# Redesigning a minibinder against a DUF3168 protein

The target is a DUF3168 domain-containing protein from Eubacteriales.

Target sequence: MQAIIDAVSSLVQTAYPDYDIYLEEIQEGFSRPSFSVVFIQETQTDKNQRFYARNIILYVIFNAALNANNNPDKAMQYTVYENIRELFSSGFFSVGDRKIKIRQITGGPKGKEIYLGFNLDTTESRPEPSGQAELAGSMQIQFDM

Starting binder: SERFRKLNDMLTDRVLELEAQLKTAPAKDGQRIFKERDEVKDLIVRLQKMTDEEFEAFLKKNGINLN

Predicted complex (target, then binder):
Amino acid sequence: MQAIIDAVSSLVQTAYPDYDIYLEEIQEGFSRPSFSVVFIQETQTDKNQRFYARNIILYVIFNAALNANNNPDKAMQYTVYENIRELFSSGFFSVGDRKIKIRQITGGPKGKEIYLGFNLDTTESRPEPSGQAELAGSMQIQFDM
Amino acid sequence: SERFRKLNDMLTDRVLELEAQLKTAPAKDGQRIFKERDEVKDLIVRLQKMTDEEFEAFLKKNGINLN
Repeated sequence: MQAIIDAVSSLVQTAYPDYDIYLEEIQEGFSRPSFSVVFIQETQTDKNQRFYARNIILYVIFNAALNANNNPDKAMQYTVYENIRELFSSGFFSVGDRKIKIRQITGGPKGKEIYLGFNLDTTESRPEPSGQAELAGSMQIQFDM
Repeated sequence: SERFRKLNDMLTDRVLELEAQLKTAPAKDGQRIFKERDEVKDLIVRLQKMTDEEFEAFLKKNGINLN
């Protein structure tokens, strides 16, 4: 989990190196402009004895600067929202040597902030130290599904 | 059954192979490899829900010989 949060935070920070990034949703007493990166939930689905799947919901929240009327700069909100969305437009990102699939990006304004919700998919192997049946990596699987 | 375990292992090997391919794949290939991986994952889940009769019918329908 922390490695995924760190990877997302690092990608956001590459685009906005001068903005603070908070690791939880902050109610008050934070700098603006800034981001929050928030773990929402995880679901584990066991596929078999050799691997399982994790589905992770994670938010990236942009805390735009507020004007004299204590309202967010809407143009900046939408600009940042689109830039962060485009940062993930390939549909995956790297965490160490792994690629994490993004199944869905949702989002929009809420209160004085703007949110992106990420539905992430990972595959985790269960180690078997000796399974040395080296099938040629050329097998193509085309079954009627 | 032994035939079920054999197919399940073959499909699992394929999932793990596709994960290994993702580590070095160019960005342009990522979506295609993820799509194939997800199709294999879905098949693994579908097979686990089959009765023995449904599994044997699936093998016959798809011309799969595990023995």

All structures and binding changes here come from a computational model, and none is measured.

## 1. T12S, D13E and G30I

According to the prediction, this variant binds better than the starting design. On binder helix 1, Ser12 keeps threonine's contacts with target Asn48, Arg50 and Phe51, and Glu13 preserves the salt bridge to Arg50. On helix 2, Gly30 only grazed target Phe92, whereas Ile30 packs against Phe92 and Lys99. That added nonpolar contact is a plausible cause, though the substitutions are not separated. The variant becomes the incumbent.

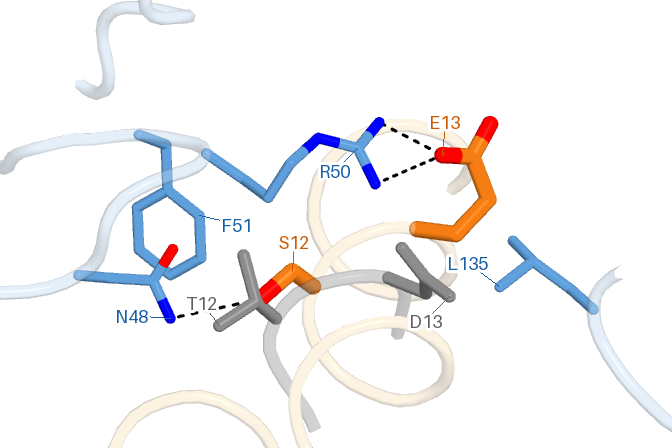
T12S and D13E near target Asn48, Arg50 and Phe51, with old side chains gray, new ones orange and target residues blue. Here and below, any dashes link polar atoms that lie close in one sampled model; only those that persist from model to model count as bonds in the text.

## 2. M10S, R46E and M50R

These substitutions are expected to leave the binder about as able to bind as the incumbent, which stays. Ser10 still touches target Met139, but positions 46 and 50 both let go of target Met145. New backbone hydrogen bonds from the binder's tail to target Gln142 and Asp144 may compensate.

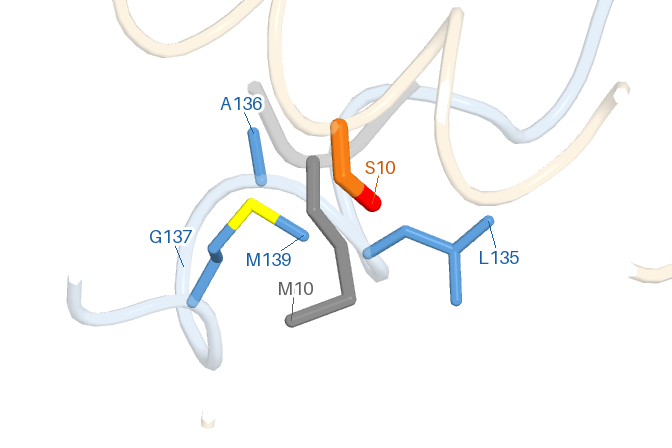
M10S beside target Leu135 and Met139.

## 3. N8K, V15A and K23H

My guess, following the model, is that this set greatly weakens binding, and it is dropped. No reliable pose emerges, so only the old contacts offer clues. Asn8 skimmed target Asn48, Val15 rested on Phe51, and Lys23 lay against Asp97. Alanine offers less nonpolar surface and histidine is mostly uncharged, so either could contribute.

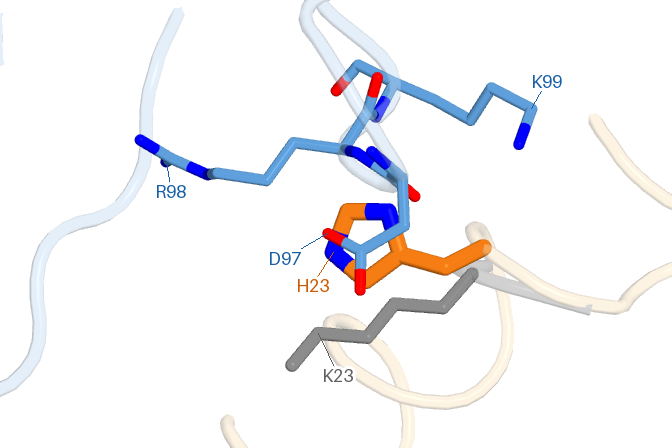
K23H near target Asp97 and Lys99, with the variant laid onto the earlier pose.

## 4. K41E

The predicted consequence of K41E is much stronger binding. On helix 2, Lys41 packed against target Phe51 and Thr123. Glu41 keeps the packing and hydrogen bond with Thr123 and forms a salt bridge with target Lys47. The pose shifts, bringing binder Leu16 onto Phe51, Ile44 onto Asn48 and Val45 onto Lys47. Replacing a positive charge near Lys47 with a negative one probably favors this seating. This is the new incumbent.

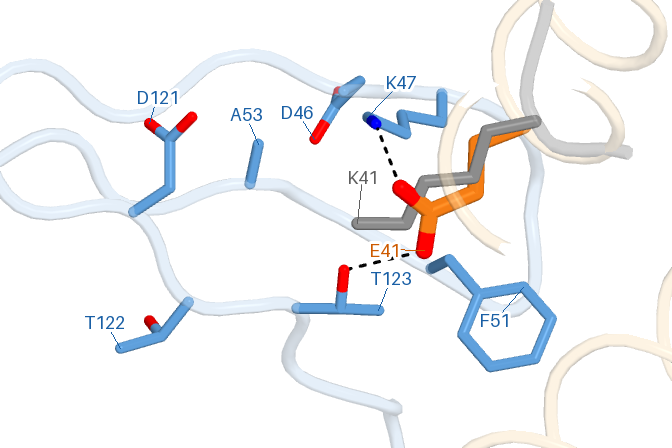
K41E among target Lys47, Phe51 and Thr123.

## 5. V15L

With V15L, predicted binding holds about steady, and the incumbent stays. Leucine packs on target Phe51 as valine did, so either aliphatic side chain seems to suit the ring. Binder Arg37 gains contact with target Thr123, while the salt bridge from Glu41 to target Lys47 disappears at no evident net cost.

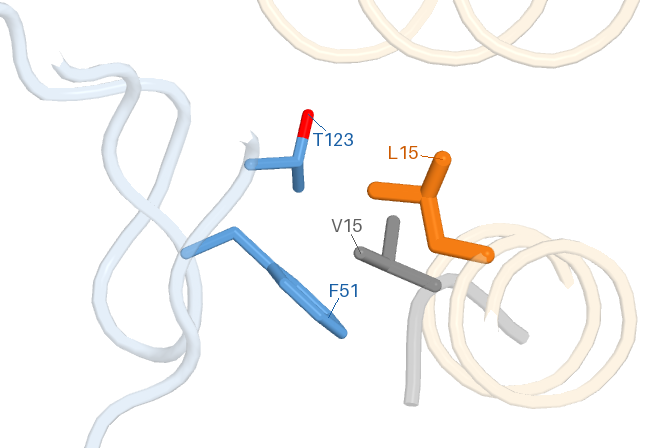
V15L beside target Phe51 and Thr123.

## 6. E13Q, E19D and L22F

If these substitutions enter helix 1, the model says binding will weaken sharply, so they are discarded. Neutral Gln13 gives up the salt bridge to target Arg50, and the shorter Asp19 loses glutamate's slight contact with Thr123. Phe22 packs on target Lys99, but the backbone hydrogen bonds to it from positions 22 and 23 vanish. Any of these losses could matter.

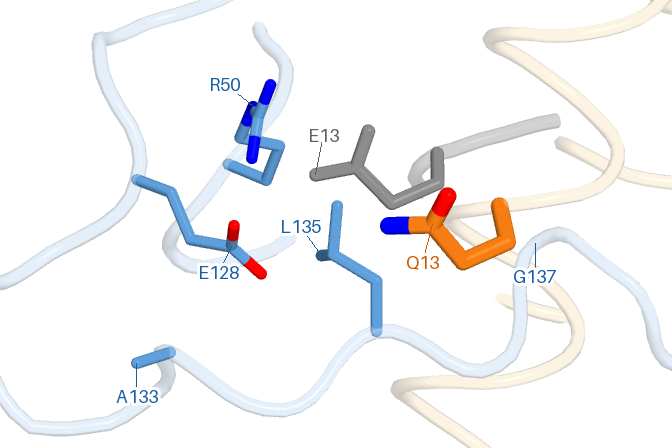
E13Q near target Arg50, Glu128 and Leu135.

## 7. K6I

The K6I variant is predicted to bind much like the incumbent and is not kept. Lys6, early in helix 1, had no stable partner, while Ile6 packs on target Met139. The pairing is chemically sensible but apparently adds little.

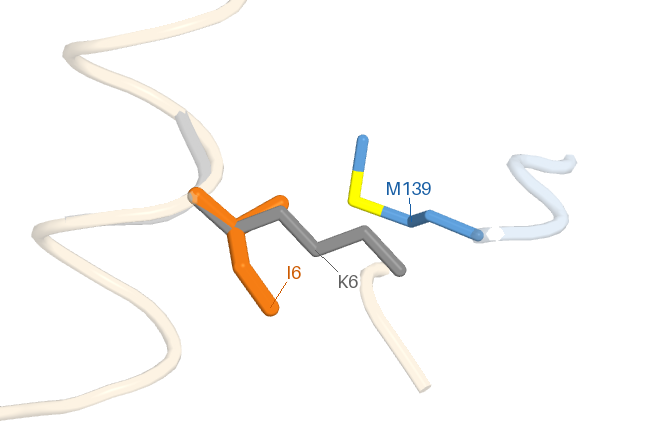
K6I beside target Met139, with the old binder laid onto the new pose.

## 8. M10I, E41W and F58L

This variant is expected to be far less able to bind, and the incumbent stands. Ile10 loosens methionine's packing on target Leu135 and Met139, while Leu58 on helix 3 picks up Phe143 and Met145. Trp41 packs on target Lys47, Ala53 and Thr123 but loses glutamate's salt bridge and hydrogen bond. Given the result with K41E, I suspect position 41, although it does not change alone.

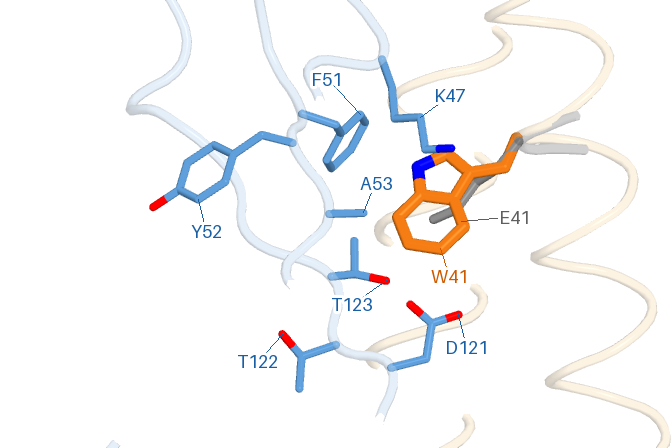
E41W among target Lys47, Ala53 and Thr123.

## 9. L22V, F34W and Q48R

My reading of the prediction is that these substitutions weaken binding severely, so none is retained. Val22 keeps its backbone hydrogen bond to target Lys99 and adds packing. Trp34 adds target Ile100 to phenylalanine's partners, and Arg48 brings a positive charge against target Lys47. Meanwhile, binder Gln31 loses its hydrogen bond to the target's Ser90 backbone, and Glu41 its salt bridge. Crowding or charge repulsion could be responsible.

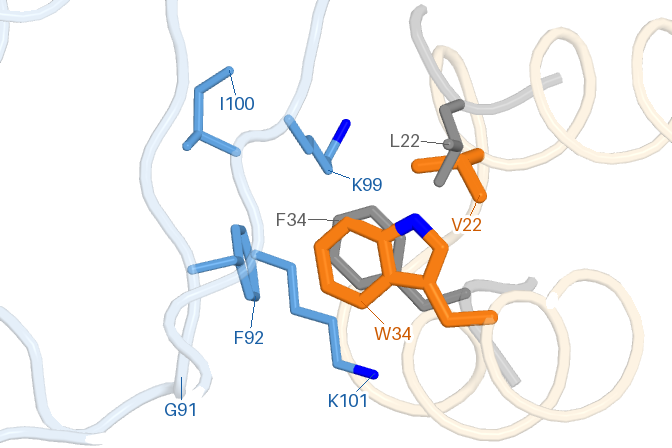
F34W and L22V near target Phe92, Lys99, Ile100 and Lys101.

## 10. D9I, S12Y and V15M

The computed consequence is a large loss of binding, and the variant is set aside with no dependable pose. Asp9 was peripheral, but Ser12 hydrogen-bonded to target Asn48 and, like Val15, packed on Phe51. Tyrosine may be too bulky where serine and threonine both fit, though the other substitutions cannot be cleared.

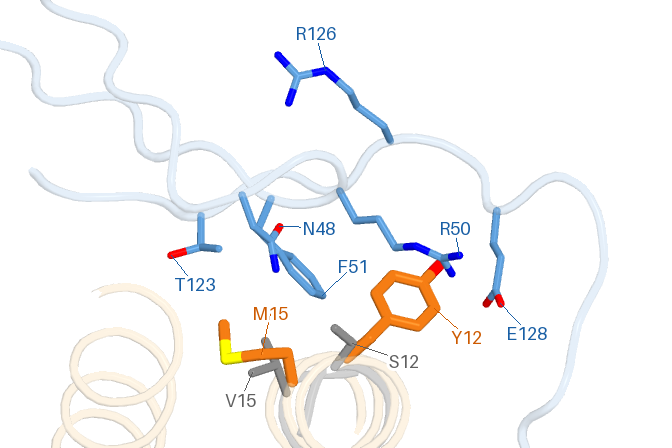
S12Y and V15M near target Asn48, Arg50 and Phe51.

## 11. F58W

With F58W, modelled binding is essentially unchanged, as is the incumbent. Neither ring holds a lasting target contact from helix 3, which probably explains the indifference.

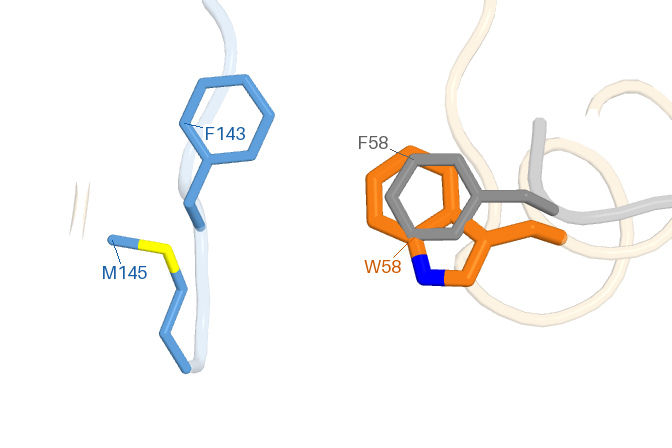
F58W with target Phe143 and Met145.

## 12. F34W

If F34W is introduced alone, binding is expected to fall steeply, and it is not adopted. Tryptophan keeps phenylalanine's packing on target Phe92, Lys99 and Lys101 and adds Ile100. Yet binder Gln31 again loses its hydrogen bond to target Ser90, as in variant 9. The larger ring may displace this end of helix 2, and it could suffice to explain that earlier decline.

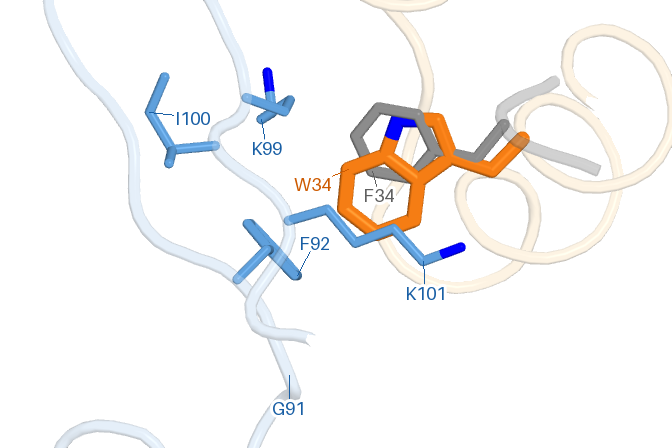
F34W among target Phe92, Lys99, Ile100 and Lys101.

## 13. K6M, L22A and L66F

According to the model, this variant binds worse than the incumbent, which remains. Met6 makes no lasting contact, Phe66 loses leucine's light touch on target Met139, and Ala22 keeps the backbone hydrogen bond to Lys99. Nearby, binder Phe34 trades target Phe92 for Ile100. Shrinking residue 22 may let that ring slip, but the direct contacts explain little.

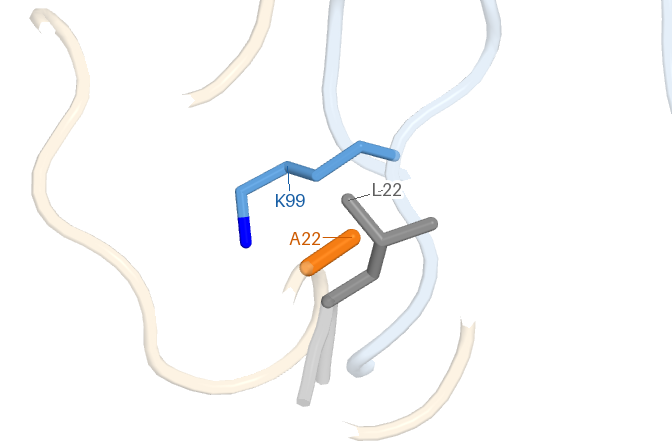
L22A beside target Lys99.

## 14. N8D, V15L and E19Q

These substitutions are predicted to leave the binder better able to bind, and the variant becomes the incumbent. Asp8 keeps the hydrogen bond to target Asn48, and Leu15 covers Thr123 as well as Phe51. Where Glu19 only brushed Thr123, Gln19 packs on it and hydrogen-bonds to its backbone, as an amide donor can. Since V15L alone made little difference, the gain presumably needs N8D, E19Q or the combination. Binder Glu41 again loses its salt bridge, so its benefit probably extends beyond that pairing.

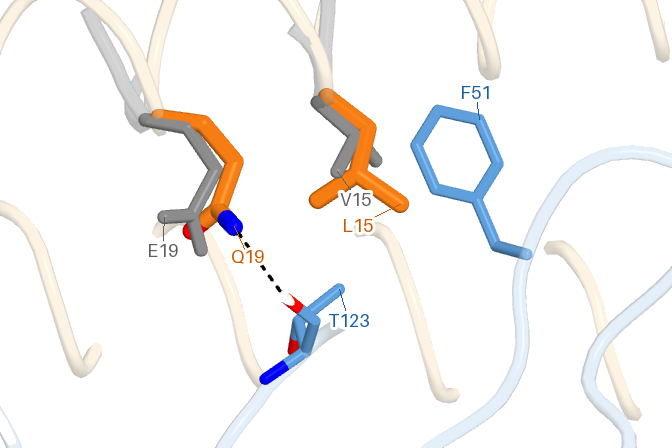
V15L and E19Q beside target Phe51 and Thr123.

## 15. L16E, K23E and A27Q

Going by the prediction, I expect this set to weaken binding greatly, and it is dropped. Leu16 packed on target Phe51, Lys23 engaged Asp97 and Lys99, and Ala27 grazed Phe92. The pose shifts, and none of the replacements holds a contact. Glutamate is a poor partner for both an aromatic face and an aspartate, so either new charge could be responsible.

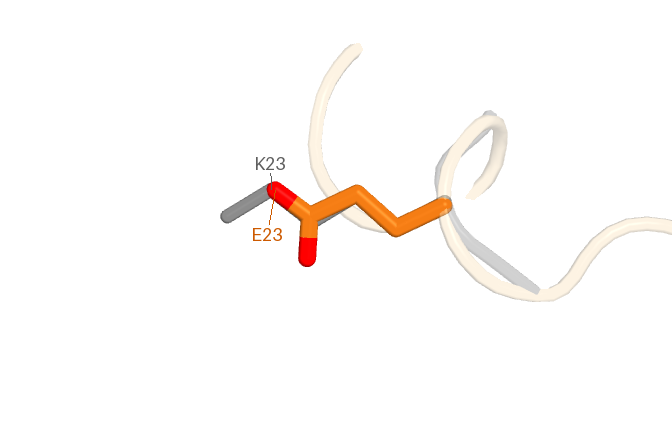
K23E with the old binder laid onto the new pose and no target residue close enough to draw.

## 16. F34Y

The predicted consequence of F34Y is much weaker binding, so the incumbent stays. No credible pose is found. Phe34 sat among target Phe92, Lys99 and Lys101, and tyrosine adds only a hydroxyl. Together with F34W, this suggests a snug site that tolerates neither extra bulk nor a polar group on the ring.

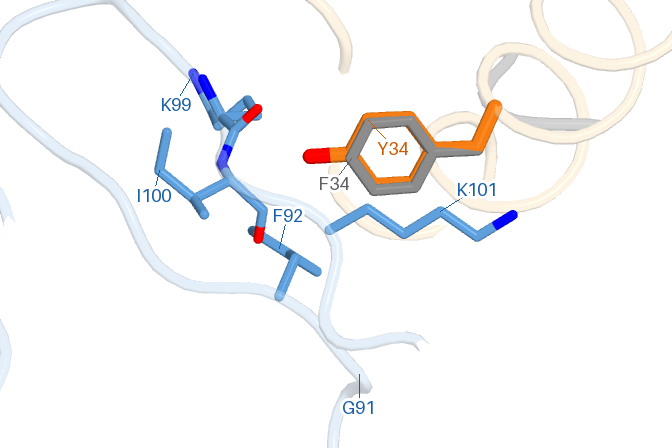
F34Y near target Phe92, Lys99 and Lys101, with the variant laid onto the earlier pose.

## The final design

Variant 14 is the best overall, carrying N8D, T12S, D13E, V15L, E19Q, G30I and K41E. Its interface is confidently modelled, and its predicted binding is far better than the starting design's.

Final binder: SERFRKLDDMLSERLLELQAQLKTAPAKDIQRIFKERDEVEDLIVRLQKMTDEEFEAFLKKNGINLN

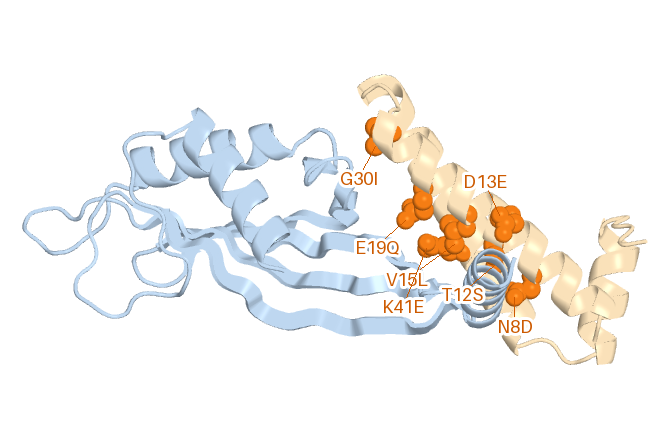
The final complex, with the target pale blue, the binder pale orange and side chains that differ from the start as orange spheres.

## What this target wants

The predictions favor an interface carried by binder helices 1 and 2. The clearest preferences, from single substitutions, are glutamate over lysine at position 41, near target Lys47 and Thr123, and phenylalanine at 34, against target Phe92, Lys99 and Lys101.

Evidence elsewhere comes mostly from grouped substitutions. It favors aliphatic side chains at 15 and 16 over target Phe51, and isoleucine at 30 against Phe92. The favored polar residues are a small hydroxyl at 12 for target Asn48, an acid at 13 for Arg50, glutamine at 19 for Thr123 and lysine at 23 beside Asp97. Binder Gln31's hydrogen bond to target Ser90 also looks worth preserving.

The predictions argue against tryptophan or tyrosine at 34 and, less certainly, against large aromatics at 12 or 41 and acids at 16 or 23. Extra packing toward target Met139 brings no evident gain.